# Shaping a Minibinder Against a Polymer-Forming Cytoskeletal Protein

Our target was a polymer-forming cytoskeletal protein, possibly just one domain of it.

Target sequence: MKPKTINVTLLATGLVVQGDLILDHGMSAFALVSGSIISTAGLLHIGQGGMIKGKVQGEIVRIDGVVEGDVHAREMLEINGVVKGNVYYCGTIRLGPHAALNGQLKRVPRELTIEAPTAGAPLTDDTNTTALPTS

The starting binder, 91 residues long: DDYLEIKSDDDGYIVISNSAGSIVKLNLKGAKNKDIYSLNLEKDKDGFILILEPEYEKEDKKSGELKTYSRTYKIKTKDDKLYYYYTDKLQ

Here is the predicted structure of the unmutated complex.
């Protein structure tokens, strides 16, 4: 009998990422990310000390750090930190006592959160029939 | 945990509540920008000040012309209860 696997990605303090992160599970990010983070499931948590320079998109989003970019949340958005950008929401917003929002709040239909905008081009250079890098 | 909770629906209402269970309901039906709000959060010693600025149109009875006005709602806390008031400003 195999136990169920619970996937949560942790980006620890001190990590710097350039690029987009697309995942199907929860995340806690305490790192600097220059790019978008898009999660299709679970809690997307931007931790205190974390900074995202790009879009943050998820079902349940909690922002304890800083987001310089737009935020999309389908079910729940909790802001305890700083958002410099517009908020696109469909469900509930919760603002903590130290929250700062510098931007507009826009309600959108749930359908508008189904696209994955960072998947428009192949991320690998393997677009033809040539062999993958061999061992 | 202290917080403000904000919900909106397709009927043009915004419901704002706090962690103490106090609730205010704002009827924004008819606002030109009901799906787009300028929302600012300020804080004083008594808690949150949430500011919303919807815009409305109203016919001027003298001219028959549609006039645009902005309404500035302020939602404040006193003794854990939410209150609101608004002022109107002709554009």
């Amino acid at each position: 009998m195999k136990p169920k696997t619970i996937n949560v990605t942790l980006l620890a303090t001190g990590l710097v990422v350039q690029g987009d992160l697309i995942l199907d599970h929860g995340m806690s990010a305490f790192a600097l990310v220059s790019g978008s983070i898009i999660s299709t499931a679970g809690l997307l948590h931007i931790g205190q000390g974390g900074m995202i320079k790009g879009k943050v998109q998820g079902e349940i989003v909690r922002i304890d750090g800083v987001v310089e970019g737009d935020v999309h949340a389908r079910e729940m958005l909790e802001i305890n930190g700083v958002v410099k950008g517009n908020v696109y929401y469909c469900g509930t917003i919760r603002l903590g006592p130290h929250a700062a929002l510098n931007g507009q709040l826009k309600r959108v239909p749930r359908e508008l959160t189904i696209e994955a905008p960072t998947a428009g081009a192949p991320l690998t250079d393997d677009t033809n029939t040539t062999a993958l890098p061999t061992s | 945990d202290d917080y403000l909770e904000i919900k909106s629906d397709d009927d043009g209402y915004i419901v704002i509540s706090n962690s103490a269970g106090s609730i205010v309901k704002l009827n924004l039906k008819g606002a030109k920008n009901k799906d787009i709000y300028s929302l600012n959060l300020e804080k004083d010693k008594d808690g949150f000040i949430l500011i919303l600025e919807p815009e409305y149109e109203k016919e001027d009875k003298k001219s028959g012309e549609l006039k645009t006005y902005s309404r500035t709602y302020k939602i404040k806390t006193k003794d854990d209860k939410l209150y609101y008031y608004y002022t109107d400003k002709l554009q």

The site consisted mainly of two target strand segments, T92 to L95 and L105 to V108, with nearby loops. The binder's first and fourth strands met it through backbone hydrogen bonds.

Everything here about binding was inferred from predicted structures; nothing was measured. Each mutant was compared with the parent, meaning the best design so far. Residues belong to the binder unless identified as the target's.

## The paired strands and the target loop

We began with Y3→Q and Y37→S. Y3 had rested against target R94, while Y37 had touched target L105 and paired with its backbone. The mutant likely ranked below the parent as a binder. It had no reliable pose, so lost aromatic packing was only a possible cause.

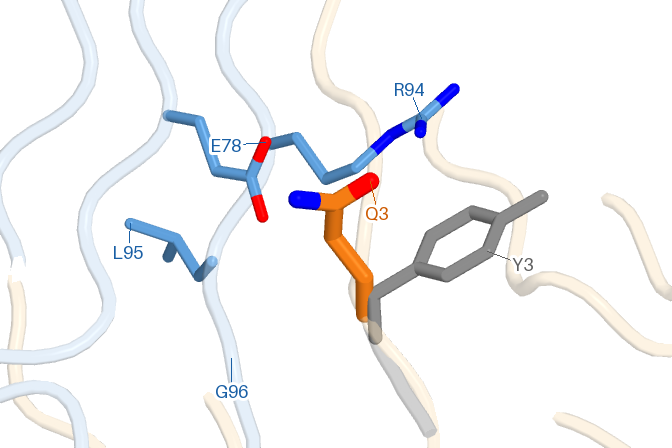
Y3→Q overlaid on the parent's pose near target R94 and L95, with the old side chain gray, the new one orange and target residues blue. Throughout, dashed lines are the polar contacts of just the one model drawn; only those that persist from model to model count as bonds in the text.

Next came E5→H and L50→Q. E5 had touched target T92 and formed a salt bridge with target R94; L50 had only grazed target L95. Predicted affinity decreased. No dependable pose emerged, but removing the charge pair or making a hydrophobic strand position polar could have been responsible.

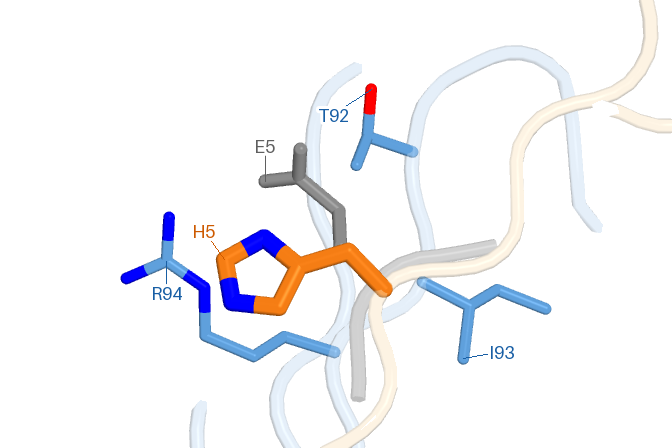
E5→H overlaid on the parent's pose beside target T92, I93 and R94.

S8→D and F48→Y replaced a serine hydrogen-bonded to target Y89 and a ring lying against target G96 and P97. This mutant was predicted to associate far more readily than the parent, and both changes were carried forward. D8 formed a salt bridge with target R107, and Y48 hydrogen-bonded to the backbone of target G96 and A99. An acid suits arginine, and tyrosine's hydroxyl can satisfy exposed loop backbone, so either change or both may have helped.

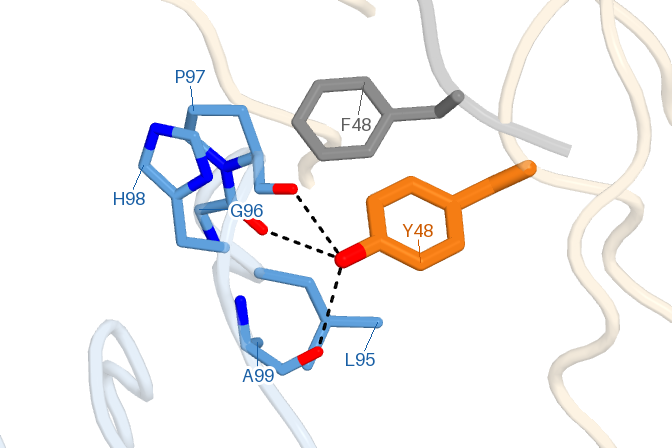
F48→Y beside target residues L95 through A99.

K7→R and D35→F followed. K7 had leaned on target T92, while D35 had touched target P109 and bonded through its backbone to target R107. With these in place, the modelled binder underperformed the parent by a wide margin. R7 kept its contact, whereas F35 lay against target R107 without the hydrogen bond, making it the likelier culprit.

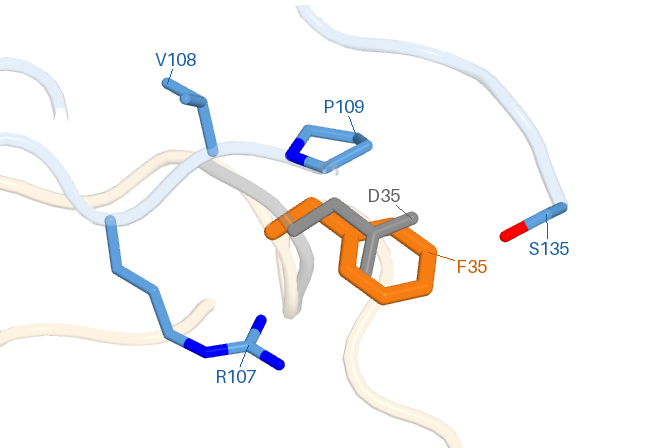
D35→F near target R107, V108 and P109, with the parent overlaid on the mutant's pose.

D8→L and L41→I altered the salt-bridge partner of target R107 and a leucine touching target L95. The binder likely ranked far below the parent. Its placement was uncertain; leucine could not have kept the salt bridge, though the reshaped side chain at 41 may also have mattered.

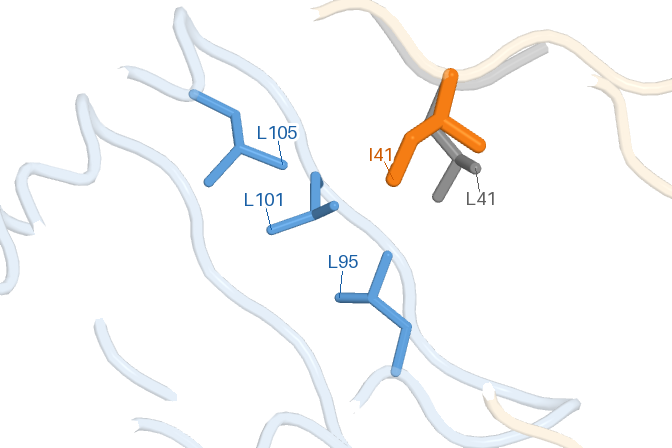
L41→I overlaid on the parent's pose near target L95, L101 and L105.

## The fourth strand and the loop before it

Then came L39→I and T87→K. L39 had contacted target Y89 and L105, pairing with the latter's backbone; T87 had no lasting contact. Predicted affinity held, and the parent stayed. I39 preserved those interactions, K87 remained off the interface, and D35 gained a salt bridge with target R107. Position 39 apparently accepted a similar aliphatic side chain.

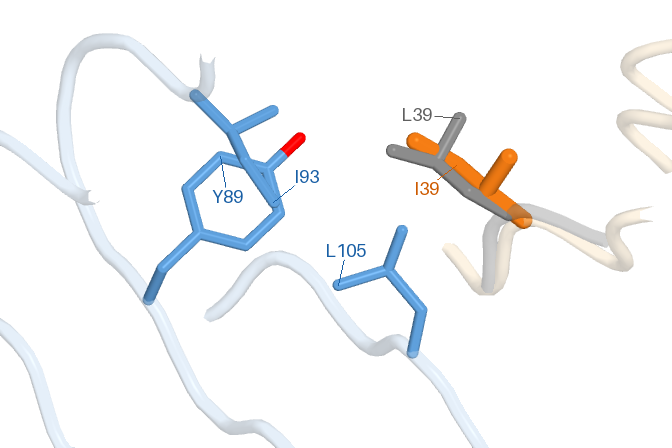
L39→I among target Y89, I93 and L105.

D8→W and I36→W replaced the acid paired with target R107 and the isoleucine resting on target P109. The mutant was expected to associate far less readily than the parent. Both tryptophans lay against target R107, and W8 also touched and hydrogen-bonded to target Y89. That bulk apparently could not make up for losing the salt bridge and D35's backbone bond.

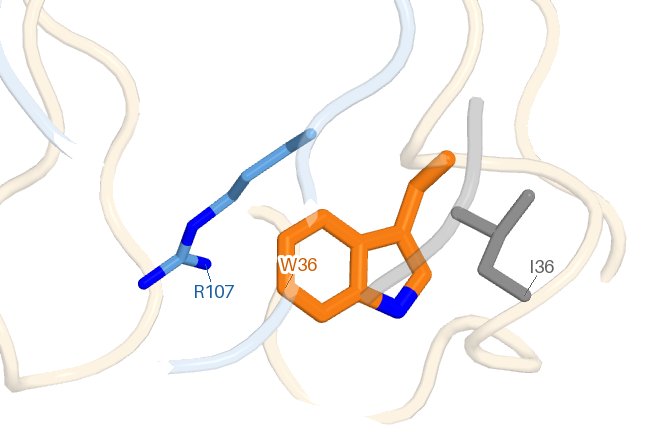
I36→W beside target R107, with the parent overlaid on the mutant's pose.

D35→E and I36→D changed two neighbours of target P109, the first also bonded to target R107. In the model, the binder appeared to match the parent, which was retained. E35 kept the backbone bond and D36 still touched target P109, although Y48 lost its bond to target A99. Position 36 seemed not to require a hydrophobic residue.

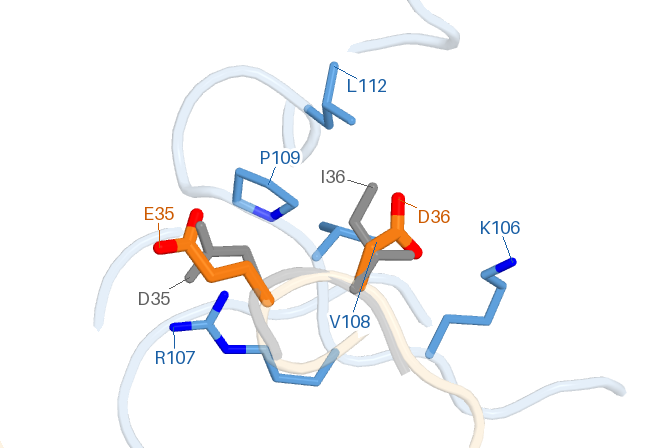
D35→E and I36→D near target K106, R107 and P109.

I36→N came with L90→K. I36 had sat against target P109, and L90 had no persistent partner. The binder likely ranked above the parent and took its place, carrying both changes forward. N36 still touched target P109, K90 made no steady contact, and D8 gained a backbone hydrogen bond with target G91. Longer strand pairing may explain the gain, but neither change could be credited alone.

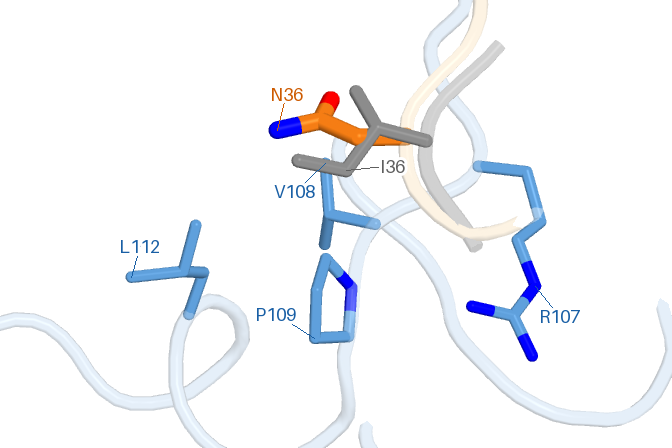
I36→N near target R107, P109 and L112.

D35→E returned, now with L50→Y. D35's backbone had bonded to target R107, while L50 had no stable contact. Predicted affinity fell sharply. E35 kept its bond, and Y50 reached target L95, but Y48 lost that same contact and D8 lost its bond to target G91. Since E35 had been tolerated earlier, crowding by Y50 seemed the likelier cause.

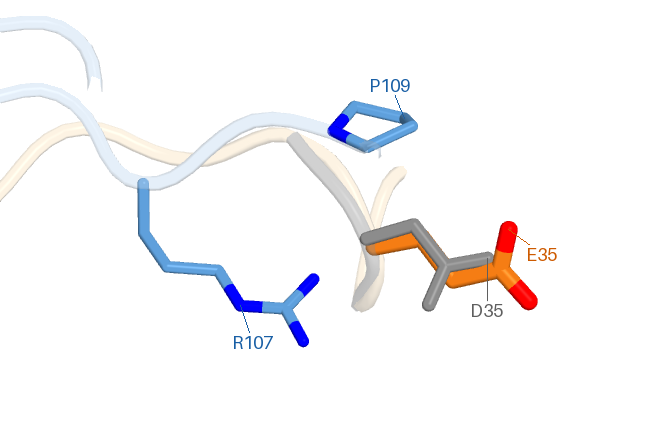
D35→E beside target R107 and P109.

N36→D and L39→E put acids where N36 had met target P109 and L39 had met target Y89 and L105. The mutant was predicted to associate much less readily than the parent. D36 formed a salt bridge with target K106 and E39 hydrogen-bonded to target Y89, yet backbone bonds at D8 and D35 disappeared. Holding a charge against hydrophobic target L105 was probably costly.

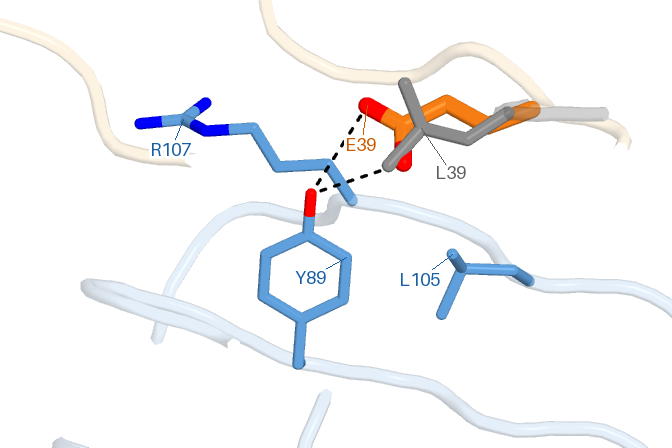
L39→E among target Y89, L105 and R107.

L39→F and K43→T changed that same leucine and a lysine hydrogen-bonded to the backbone of target P97. The modelled binder appeared to underperform the parent. The pose shifted, F39 kept target L105 but left target Y89, and T43 had no lasting contact. An oversized ring, a side chain too short to reach the loop, or both could account for it.

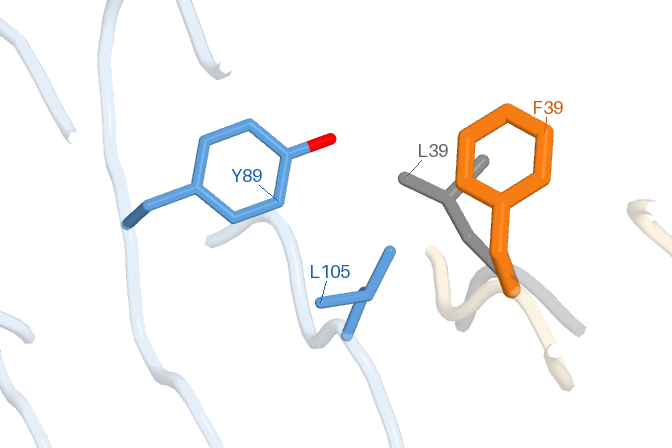
L39→F beside target Y89 and L105.

## The first strand and the surroundings of target R107

L4→A and N36→D involved a residue paired with the backbone of target L95 and one touching target P109. The binder likely ranked far below the parent. No trustworthy pose was available to explain why. Alanine can make the same backbone bonds, but it may have supported the strand less well.

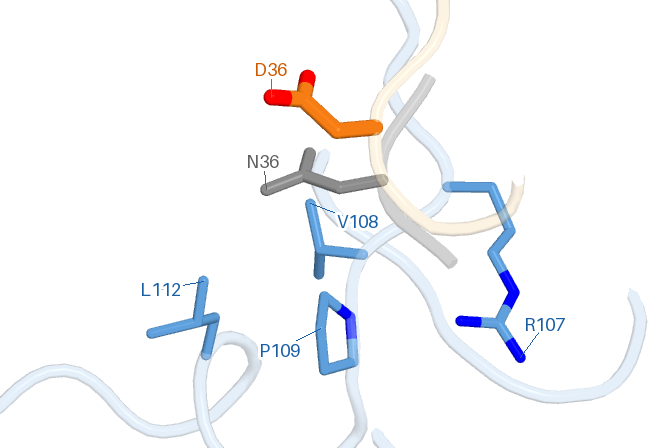
N36→D overlaid on the parent's pose near target R107, P109 and L112.

Y37→I and Y56→F replaced two tyrosines. Y37 by now lay against target R107 and paired with its backbone; Y56 had no regular contact. Computed affinity decreased. I37 kept both interactions and F56 stayed off the interface, but N36 left target P109 and a backbone bond to target R107 passed from D35 to K34. The ring at 37 may have helped position this loop.

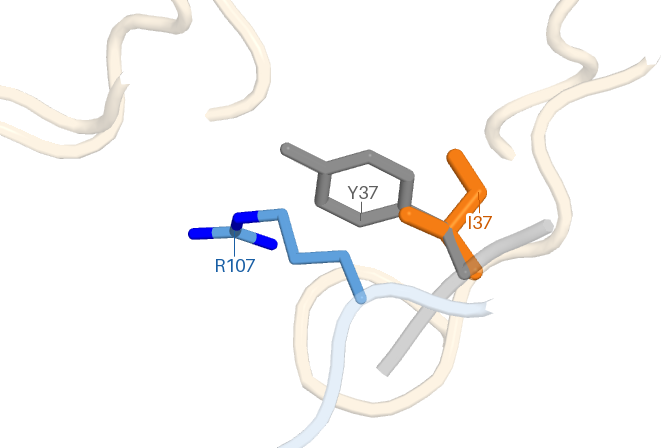
Y37→I beside target R107.

N36→I restored the original residue against target P109, while K62→D reversed a charge with no steady target partner. The mutant was expected to associate far less readily than the parent. I36 kept the contact and D62 gained none, but hydrogen bonds from D8 to target G91 and K43 to target P97 vanished. This fitted a preference for asparagine at 36, without excluding an effect of D62.

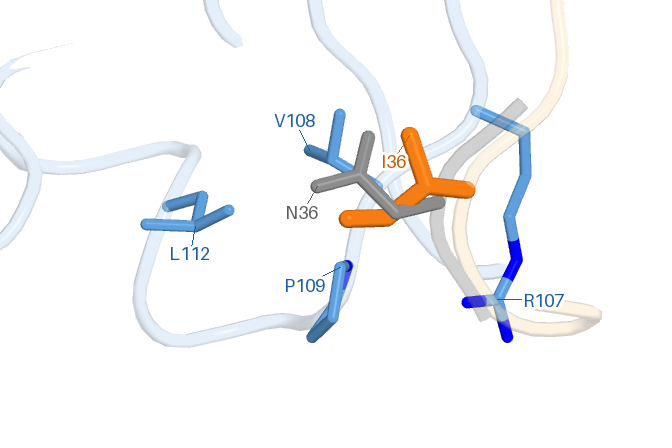
N36→I near target R107, P109 and L112.

I6→R was then combined with N36→D. I6 had touched target I93 and paired with its backbone, and N36 had touched target P109. The modelled binder fell far short of the parent and could not be placed with confidence. A long, charged side chain probably suited the hydrophobic surface around target I93 poorly, though D36 may have contributed.

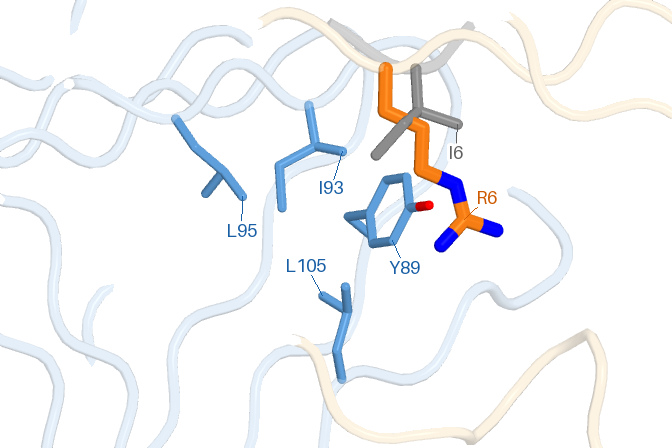
I6→R near target Y89, I93, L95 and L105.

E5→T and L39→E altered the partner of target T92 and R94 and the leucine against target Y89 and L105. The binder likely ranked far below the parent. T5 only brushed the target, E39 again hydrogen-bonded to target Y89, and D35 and Y37 lost their backbone bonds to target R107. Both the missing salt bridge and the charge at 39 were plausible causes.

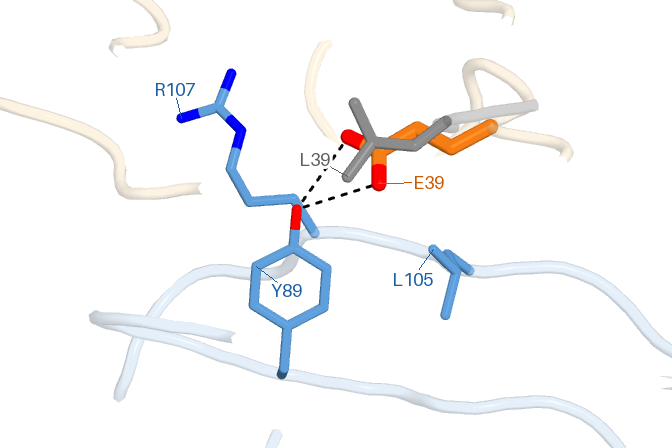
L39→E beside target Y89, L105 and R107.

D35→E and Y37→D changed two residues whose backbones had bonded to target R107, with Y37 also lying against it. Predicted affinity dropped steeply. The pose moved, leaving E35 just grazing target Q104 and D37 just grazing target L105. As in the other mutants at 37, losing the tyrosine may have loosened this end of the interface.

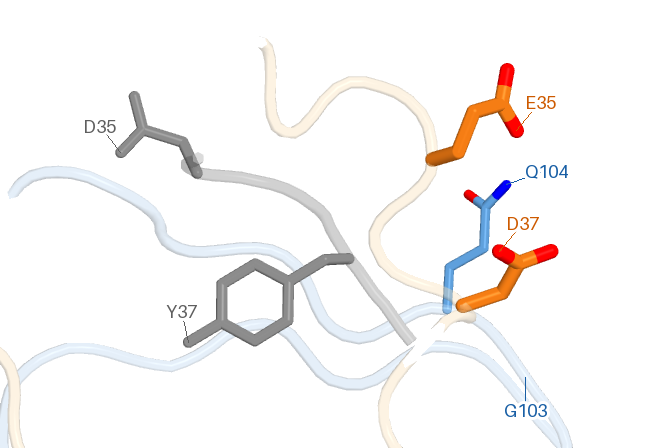
D35→E and Y37→D near target G103 and Q104, with the parent overlaid on the mutant's pose.

## The interface as a whole

The best design carried S8→D, I36→N, F48→Y and L90→K. It was predicted to bind far better than the start, with a confidently modelled interface.

Final sequence: DDYLEIKDDDDGYIVISNSAGSIVKLNLKGAKNKDNYSLNLEKDKDGYILILEPEYEKEDKKSGELKTYSRTYKIKTKDDKLYYYYTDKKQ

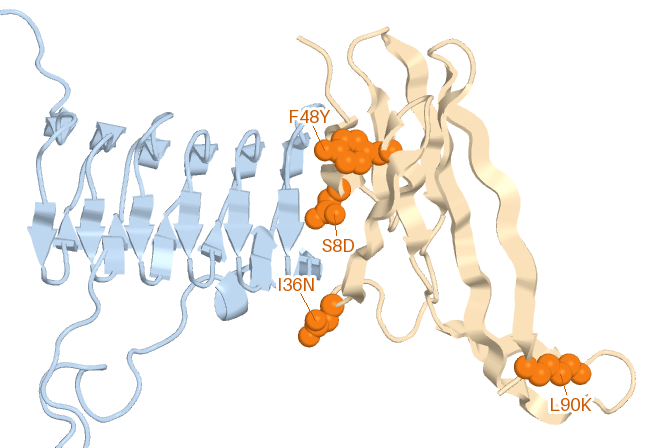
The final complex, with the target pale blue, the binder pale orange and side chains that differ from the start as orange spheres.

So what did this target want? Because changes came in pairs, individual preferences remained inferences. The predictions favored two paired strands, with binder positions 4, 6 and 8 bonded to the backbone of target L95, I93 and G91, and positions 37 and 39 to target R107 and L105.

Along those strands, they favored aliphatic side chains at 4, 6, 39 and 41, tyrosine at 37, and acids at 5 and 8 facing target R94 and R107. Lysine at 43 and tyrosine at 48 supplied hydrogen bonds to the target loop, while an acid at 35 and asparagine at 36 suited the region near target P109.

The predictions disfavored mutants that put charge at 6 or 39, removed either salt bridge, or added bulky rings at 35, 36, 39 or 50. New side-chain contacts generally did not compensate when backbone pairing was lost.